The starting design was a 91-residue minibinder that laid its first helix across a UspA domain-containing protein from an Acidobacteriota bacterium. All structures and effects on binding described here came from computation, not experiment.

Target: MRNKQAGAPNSEVPSGSPHSPNKITADLQVAIPHRNPELTRAALRYVSSLANGLDLRLRLIDVHVVPYGVPLDEPTVNPKHLERCLKSLAQECPAQVSAEIVYARDWELGLRRALGPGSVVLIPIKRSWWRTSEKRLAAKLRRLGHQVIWVDC

Starting design: MRRRRELIDFLVALAQSLAERYLRQLPESGSEEAVRARRRSRVRVYEEPGRFVVEVTDSPNGRDYTLVFVFTFDPNDPDTVRIVDIYRFRR

In silico complex, binder last:
């Protein structure tokens, strides 16, 4: 849940001498967990329409679950094929998209490790088919300090 | 279909996320454990003609730092952001 409070204590408009020497370059990032090509396309289209004037970096993260009987560095799927599939989806988006493949024993753990602290996570879902697992994931990510945004598809 | 409220909520999420990431990476941020235990940053929002301002204040080492995000909208499409400027202030 975001905190958007006007007039919060200790919030201040910059004061002092009028100048702009403290300007910094934005590094605006959004992470998109990949599960389904159609949902991923919806997420990319949603953020692309919002980001027409923004310099956003989109992180498309595909967590590939590797069974415990298989070494993490010897996945059963060709890494180049996975990367090609993700890059094909990324090419449908005019914003800058990076495709990341993560190998893990557990999908949620792999995603959490890939996100880094304080990420904005955009999760596309179809409302008519909400699963309890998606709601639980969002709650877990929010508890870890991430911002979670749902995209209705 | 986008709505102005959805855009505003998205911009606030971006601002707060970037501010927390930027401030938590400063050399004076303290130990990794202290950073993980830190409360969420505080947010103030102002809407001005053609602009949307988000102030995010975080205290990574007990000192308040404020990042001010100025989002400028397309005059022909107020639901589309065209420019963002970010200013950093230390207390």
């Amino acid at each position: 849940m975001r905190n958007k409070q006007a007039g919060a204590p200790n919030s201040e408009v910059p004061s002092g001498s009028p100048h702009s020497p403290n300007k910094i370059t934005a590094d605006l990032q959004v992470a998109i967990p990949h599960r389904n090509p159609e949902l991923t396309r919806a997420a990319l289209r949603y953020v692309s329409s919002l980001a027409n004037g923004l310099d956003l970096r989109l992180r498309l993260i595909d967590v590939h679950v590797v069974p415990y009987g298989v070494p993490l560095d010897e996945p059963t799927v060709n890494p180049k094929h996975l990367e090609r599939c993700l890059k094909s989806l990324a090419q449908e988006c005019p914003a800058q998209v990076s495709a990341e493949i993560v190998y893990a024993r557990d999908w949620e753990l792999g995603l959490r490790r890939a996100l880094g602290p304080g990420s904005v996570v955009l999760i596309p879902i179809k409302r008519s088919w909400w699963r309890t697992s998606e709601k639980r994931l969002a709650a877990k990510l929010r508890r870890l300090g991430h911002q979670v945004i749902w995209v209705d598809c | 279909m986008r709505r102005r409220r959805e855009l505003i909520d998205f911009l606030v999420a971006l601002a707060q996320s970037l501010a927390e990431r930027y401030l938590r990476q400063l050399p004076e941020s303290g130990s990794e454990e202290a950073v993980r235990a830190r409360r969420r940053s505080r947010v103030r929002v102002y809407e001005e003609p053609g602009r949307f301002v988000v102030e995010v204040t975080d205290s990574p080492n007990g000192r308040d730092y404020t990042l001010v995000f100025v989002f400028t909208f397309d005059p022909n499409d107020p639901d589309t952001v065209r420019i963002v400027d970010i200013y950093r202030f230390r207390r």

On that helix, Phe10 sat among the target's Val30, Val47, Leu50, Leu56 and Ile149, with the binder's Leu7, Leu14 and Leu18 extending the hydrophobic contact. The binder's fourth strand made backbone hydrogen bonds to target Asn22 and Ile24. Each new design was built on the best so far, the reference.

Against the starting design, Leu11→Tyr/Arg40→Gln sharply lowered predicted affinity. Helical Leu11 had grazed target Leu54, and loop residue Arg40 had hydrogen-bonded to the backbone of target Gly145. No reliable complex emerged, so crowding by tyrosine could not be separated from the loss of arginine's reach.

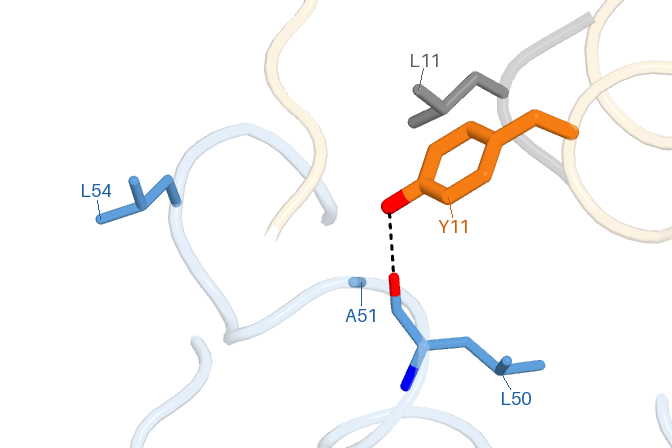
Leu11→Tyr near target Leu50, Ala51 and Leu54, with the old side chain gray, the new one orange and the target blue. In every panel, a dashed line is a polar contact in that particular model; the discussion ignores those that don't recur across predictions.

The affinity prediction for Tyr22→Asp came back flat. Aspartate still lay against target Ile24, and binder Arg21 gained a salt bridge to target Asp27. The aromatic ring seemed dispensable, but the reference stayed as it was.

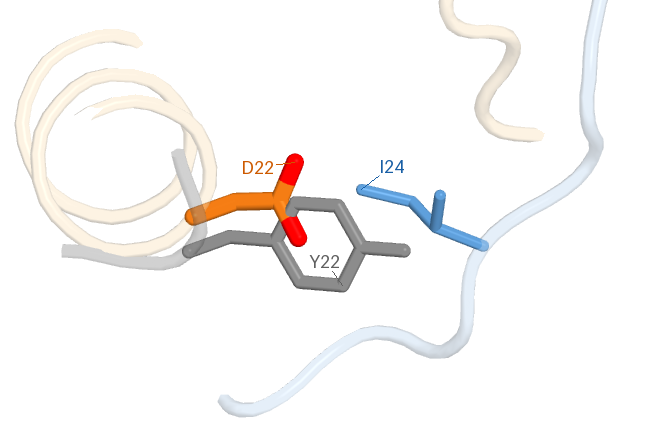
Tyr22→Asp beside target Ile24.

Glu55→Gly behaved as a weaker binder in the model. Neither residue held a steady target contact, but the pose shifted and binder Arg40 lost its hydrogen bond. Glycine may have loosened the binder's second strand, an indirect cost.

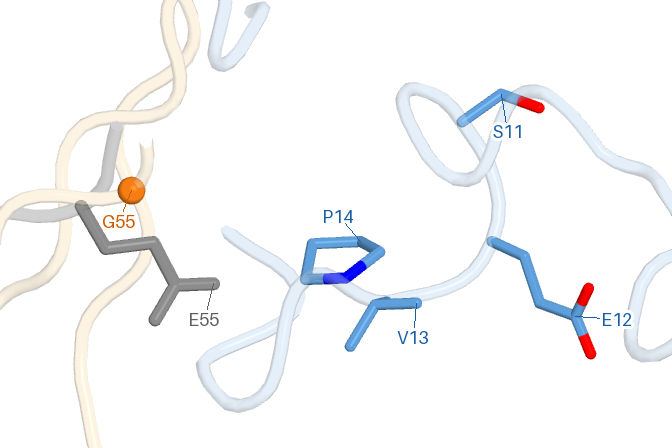
Glu55→Gly with target Ser11, Glu12, Val13 and Pro14.

Ile83→Val/Tyr87→Met left predicted affinity at the reference level and was not kept. On the fourth strand, valine brushed target Leu28 and Leu54 instead of Gly53, while methionine gave up tyrosine's contact with target Lys23 and only skimmed Asn22.

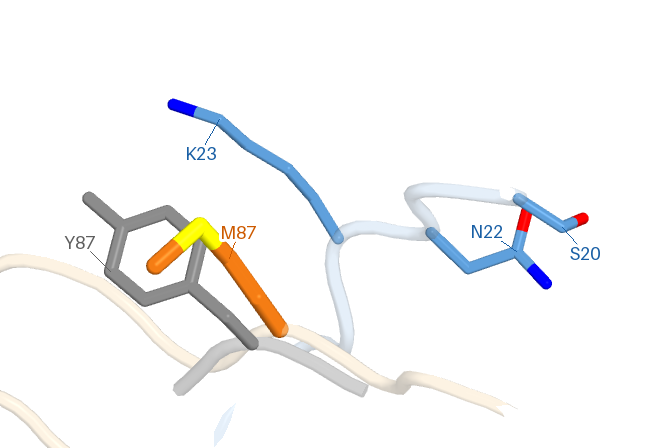
Tyr87→Met near target Ser20, Asn22 and Lys23.

For Phe10→Tyr/Tyr22→Ala, the prediction fell steeply, and the binder found no dependable placement. Since position 22 had tolerated aspartate, I suspected Tyr10, whose hydroxyl would have entered the target's hydrophobic pocket, where burying a polar group is costly.

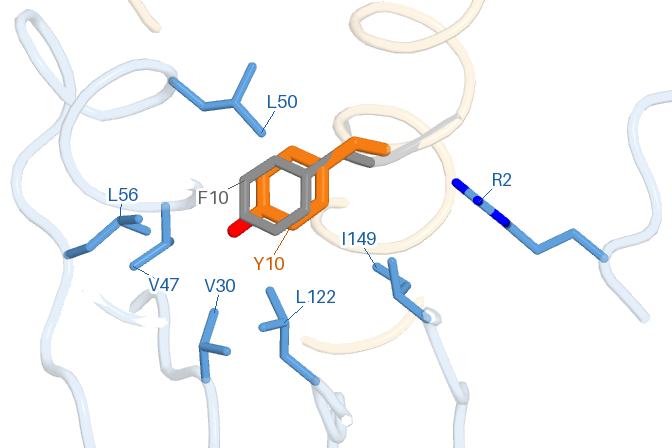
Phe10→Tyr laid onto the earlier pose, among target Val30, Val47, Leu50, Leu56 and Ile149.

Leu14→Trp/Arg91→Thr was modelled as a badly compromised binder, without a credible pose. Leu14 had rested on target Leu56, whereas terminal Arg91 had no lasting contact. An oversized indole beneath the helix was the likelier cause.

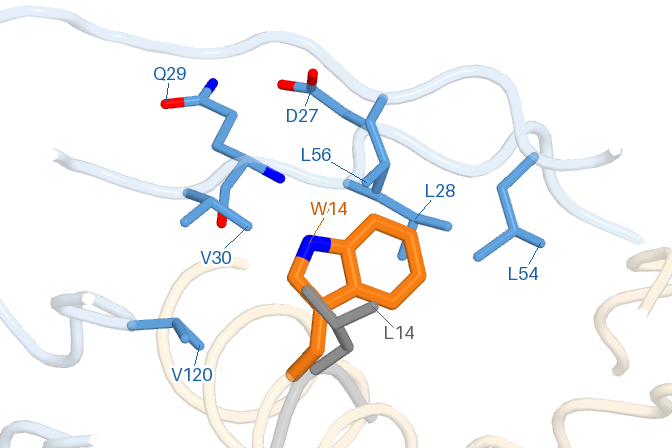
Leu14→Trp laid onto the earlier pose, near target Leu28, Val30, Leu56 and Val120.

Arg88→Leu/Arg91→Asn raised predicted affinity and became the reference. Leu88 kept the strand's backbone pairing with target Asn22 and added another hydrogen bond to it through its own backbone, while Asn91 stayed clear. As the pose shifted, binder Ser17 reached target Ser119 and the Val120 backbone, although Arg40 lost its bond. Neither mutation could take sole credit.

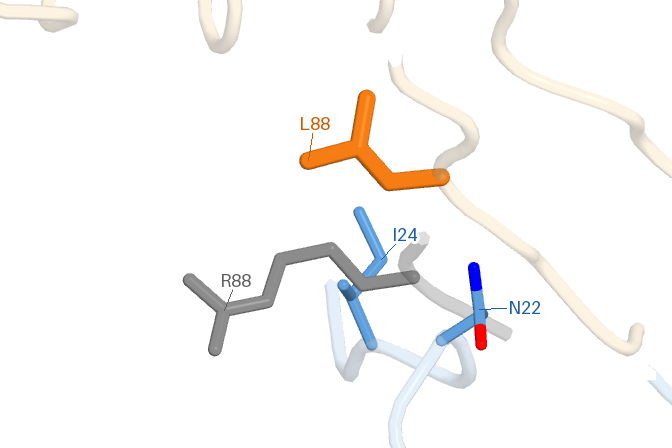
Arg88→Leu beside target Asn22 and Ile24.

The prediction for Glu6→Asp was essentially unchanged, so glutamate stayed. Near the start of the helix, it had only grazed target Tyr46 and Leu50. Aspartate lay against both and hydrogen-bonded to Tyr46, yet these extra contacts brought no evident gain.

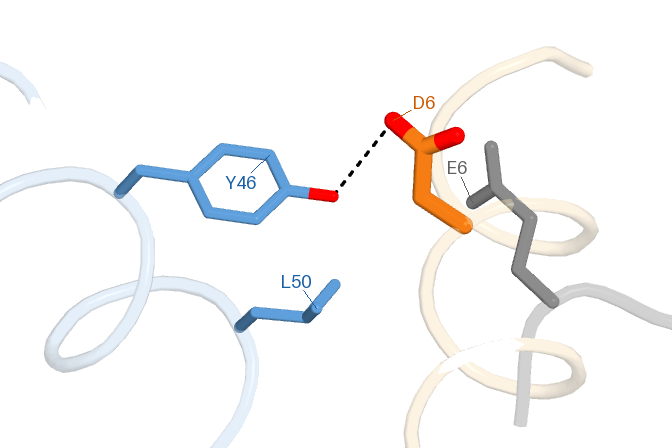
Glu6→Asp beside target Tyr46 and Leu50.

Arg3→Trp/Glu6→Val came out as a far weaker binder in the model. Valine settled against target Tyr46 and Leu50, but tryptophan lost arginine's light contact with target Ser49 and Leu50. Farther along, binder Ser17 let go of target Val120, and binder Leu18 of target Leu28. Added hydrophobicity at one end may have unseated the rest of the helix.

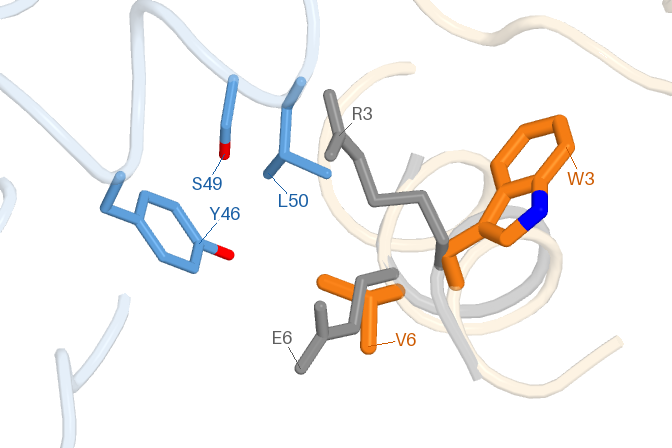
Arg3→Trp/Glu6→Val near target Tyr46, Ser49 and Leu50.

Arg3→Tyr/Phe89→Trp lowered predicted affinity. Tyrosine merely brushed target Leu50, and tryptophan, at the end of the fourth strand, lay on target Pro9 where phenylalanine had met Asn22. Binder Ser17 lost its hold on target Ser119 and Val120, which the larger rings apparently did not repay.

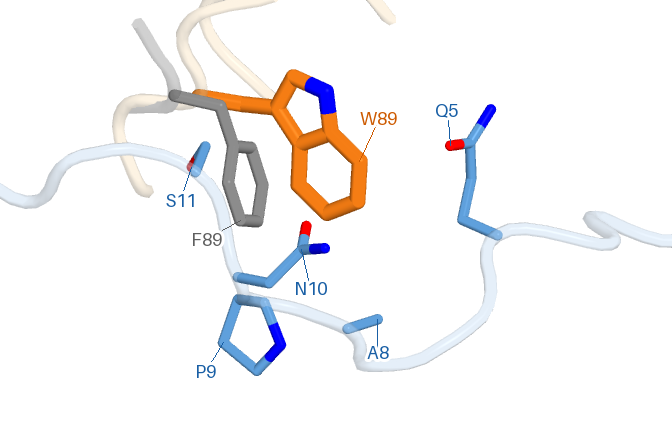
Phe89→Trp near target Ala8, Pro9 and Asn10, with the old binder laid onto the new pose.

With Ile86→Val/Phe89→Gln, the prediction went down. Valine preserved both the backbone pairing and the packing with target Ile24, but glutamine lost phenylalanine's contact with target Asn22. That loss, or binder Ser17 again slipping from target Ser119 and Val120, could have been responsible.

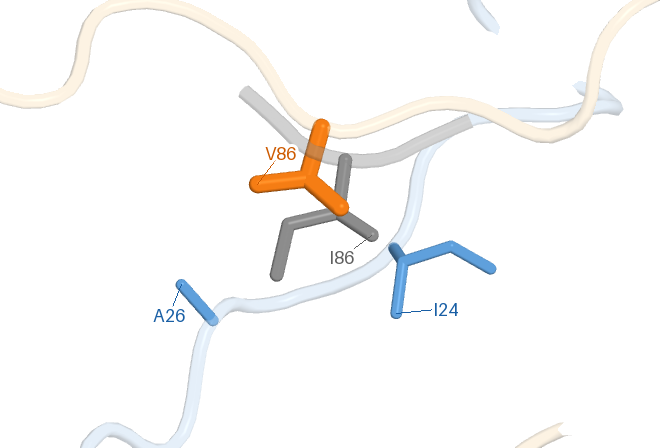
Ile86→Val beside target Ile24 and Ala26.

Arg21→Ser/Ile86→Leu was modelled as a poorer binder. Leucine kept the contacts with target Ile24. Serine still bonded to the backbone of target Gly118 but, being shorter, lost arginine's reach to Asp27 and Pro117. Binder Phe10 also moved off target Val30 and Leu56 toward Tyr46 and Val151, suggesting that Arg21 had helped position the helix.

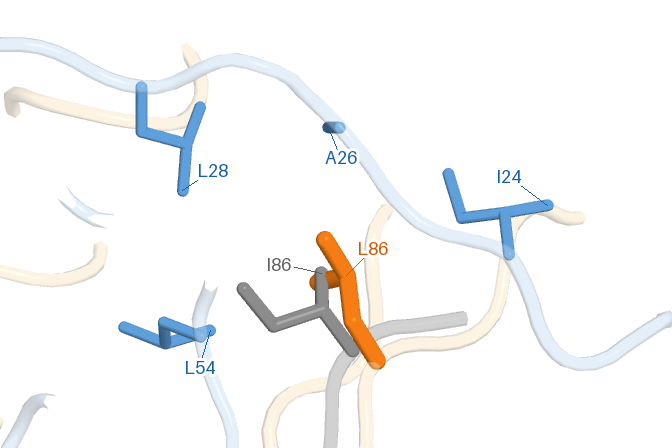
Ile86→Leu near target Ile24, Ala26 and Leu28, with the old binder laid onto the new pose.

Arg4→Leu/Leu18→Asp increased predicted affinity and was carried forward. Position 4 had no steady target contact before or after. Asp18 retained leucine's packing on target Ala26 and Leu28 and added a hydrogen bond to the Asp27 backbone, while binder Leu7 and Leu11 settled onto target Ala51 and Leu54. Exposed backbone can accommodate a polar partner, which plausibly helped, though Asp18 was not tested alone.

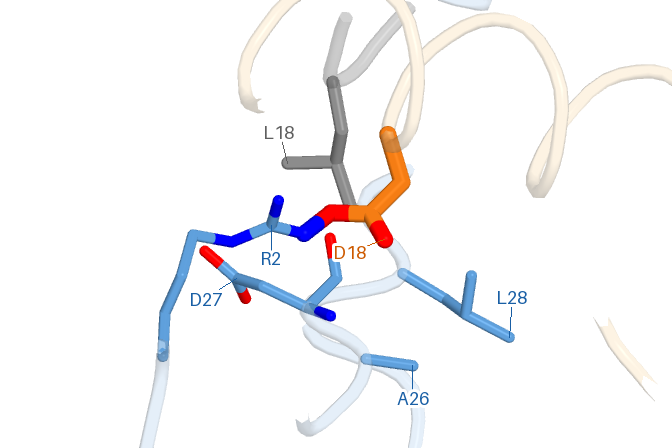
Leu18→Asp beside target Ala26, Asp27 and Leu28.

The prediction for Leu14→Ile/Ser17→His dropped steeply. Isoleucine kept target Leu28 and Val30 but lost Leu56 and Val120. Histidine traded serine's bond to the target Gly118 backbone for packing on Val120 and a bond to Gln147. Branching near the backbone at 14, or bulk at 17, probably spoiled the close fit.

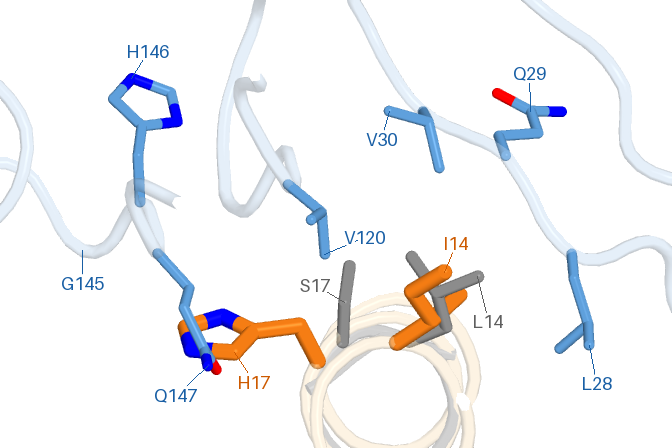
Leu14→Ile/Ser17→His near target Leu28, Val30, Val120 and Gln147.

Gln25→His/Leu26→Asn behaved as a much weaker binder in the model, with no trustworthy pose. Neither original residue, where the first helix ran into a loop, had steadily touched the target, so the contacts offered no explanation.

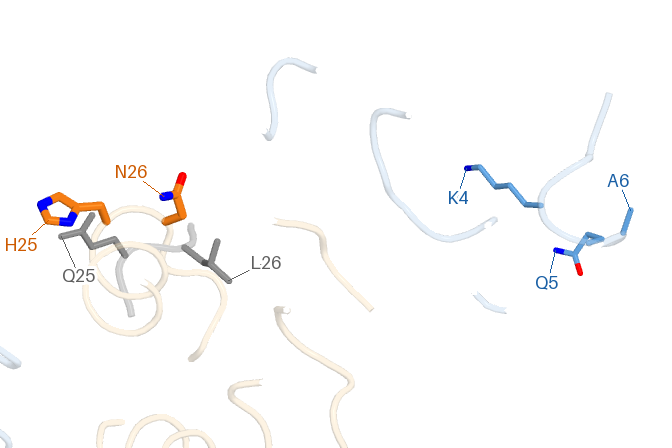
Gln25→His/Leu26→Asn with target Lys4, Gln5 and Ala6.

Ile86→Ala improved predicted affinity and became the reference. Isoleucine had by then been lying across target Ile24, Thr25 and Ala26 without its earlier backbone pairing. Alanine restored that bond to Ile24, and binder Phe69 came onto target Ala26 and Leu28. The small side chain probably let the surfaces close, despite binder Asp18 nearing the like-charged target Asp27. Valine and leucine had been tried only with other mutations, on an earlier reference.

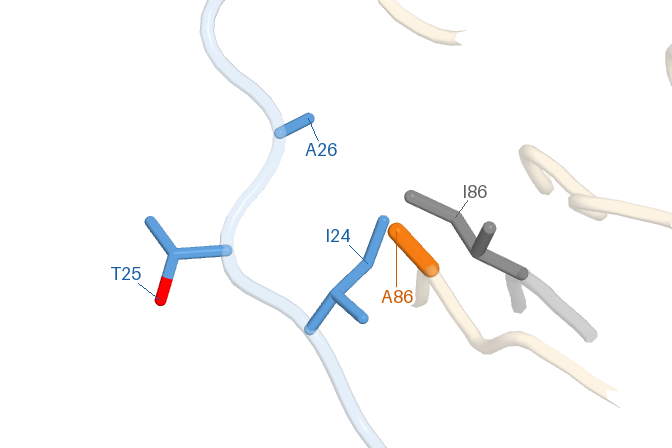
Ile86→Ala beside target Ile24, Thr25 and Ala26.

For Leu14→Phe/Ser17→Asp, predicted affinity plunged and no reliable complex formed. Leu14 had fitted against target Leu28, Gln29, Leu56 and Val120, and Ser17 had bonded to the target Gly118 backbone. A bulky ring or a partly buried carboxylate could each have disrupted this snug stretch.

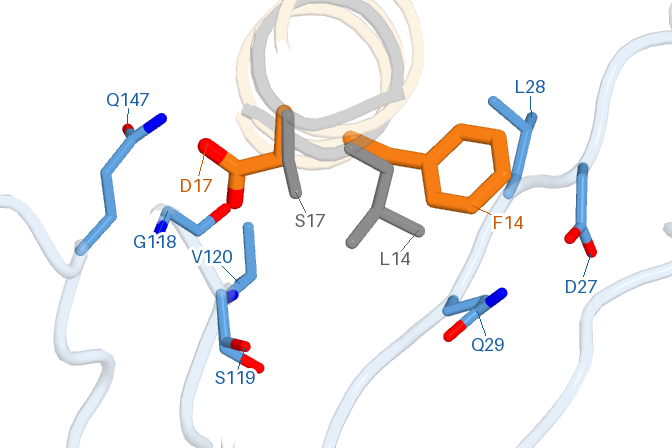
Leu14→Phe/Ser17→Asp laid onto the earlier pose, near target Leu28, Gly118, Ser119 and Val120.

Glu6→Asp, on this newer reference, was modelled as an equivalent binder and was not kept. This time glutamate held the hydrogen bond to target Tyr46, and aspartate only grazed target Leu50. That bond thus seemed to matter little.

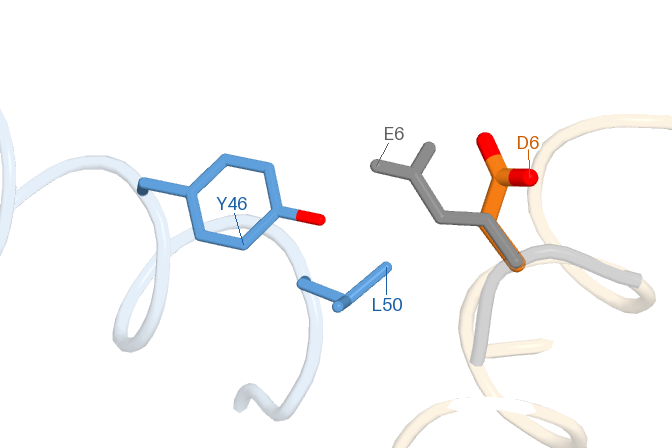
Glu6→Asp near target Tyr46 and Leu50.

The best design overall carried Arg4→Leu/Leu18→Asp/Ile86→Ala/Arg88→Leu/Arg91→Asn. It was predicted to bind far better than the start, with a confidently modelled interface.

Final design: MRRLRELIDFLVALAQSDAERYLRQLPESGSEEAVRARRRSRVRVYEEPGRFVVEVTDSPNGRDYTLVFVFTFDPNDPDTVRIVDAYLFRN

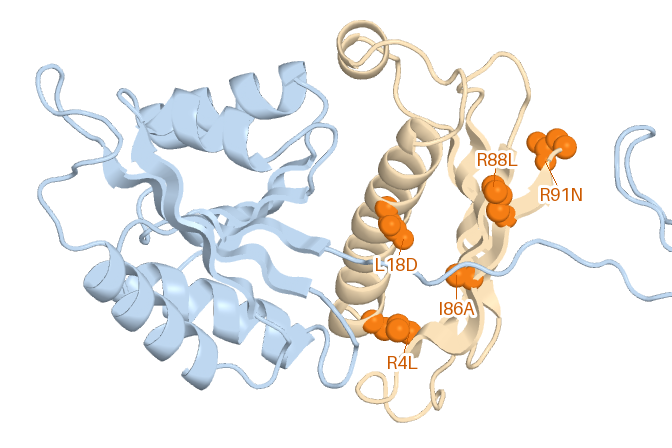
The final complex, with the target pale blue, the binder pale orange and side chains that differ from the start as orange spheres.

For this target, the predictions favored a closely seated helix. Binder Phe10 filled the pocket of target Val30, Val47, Leu50, Leu56 and Ile149, supported by leucines at 7, 11 and 14. Farther along, they favored polar side chains that could reach target backbone: a small serine at 17 for Gly118, and aspartate at 18 and a long arginine at 21 for Asp27. The binder's fourth strand did best paired with target Asn22 and Ile24, with leucine at 88 and a small alanine at 86, the only improvement traced to a single mutation.

The predictions went against designs with a hydroxyl on the ring at binder position 10, aromatics at 3, 11 or 14, isoleucine at 14, bulk or charge at 17, or a replacement for Phe89, though all these came in pairs. They also argued against glycine at 55, even without a direct contact.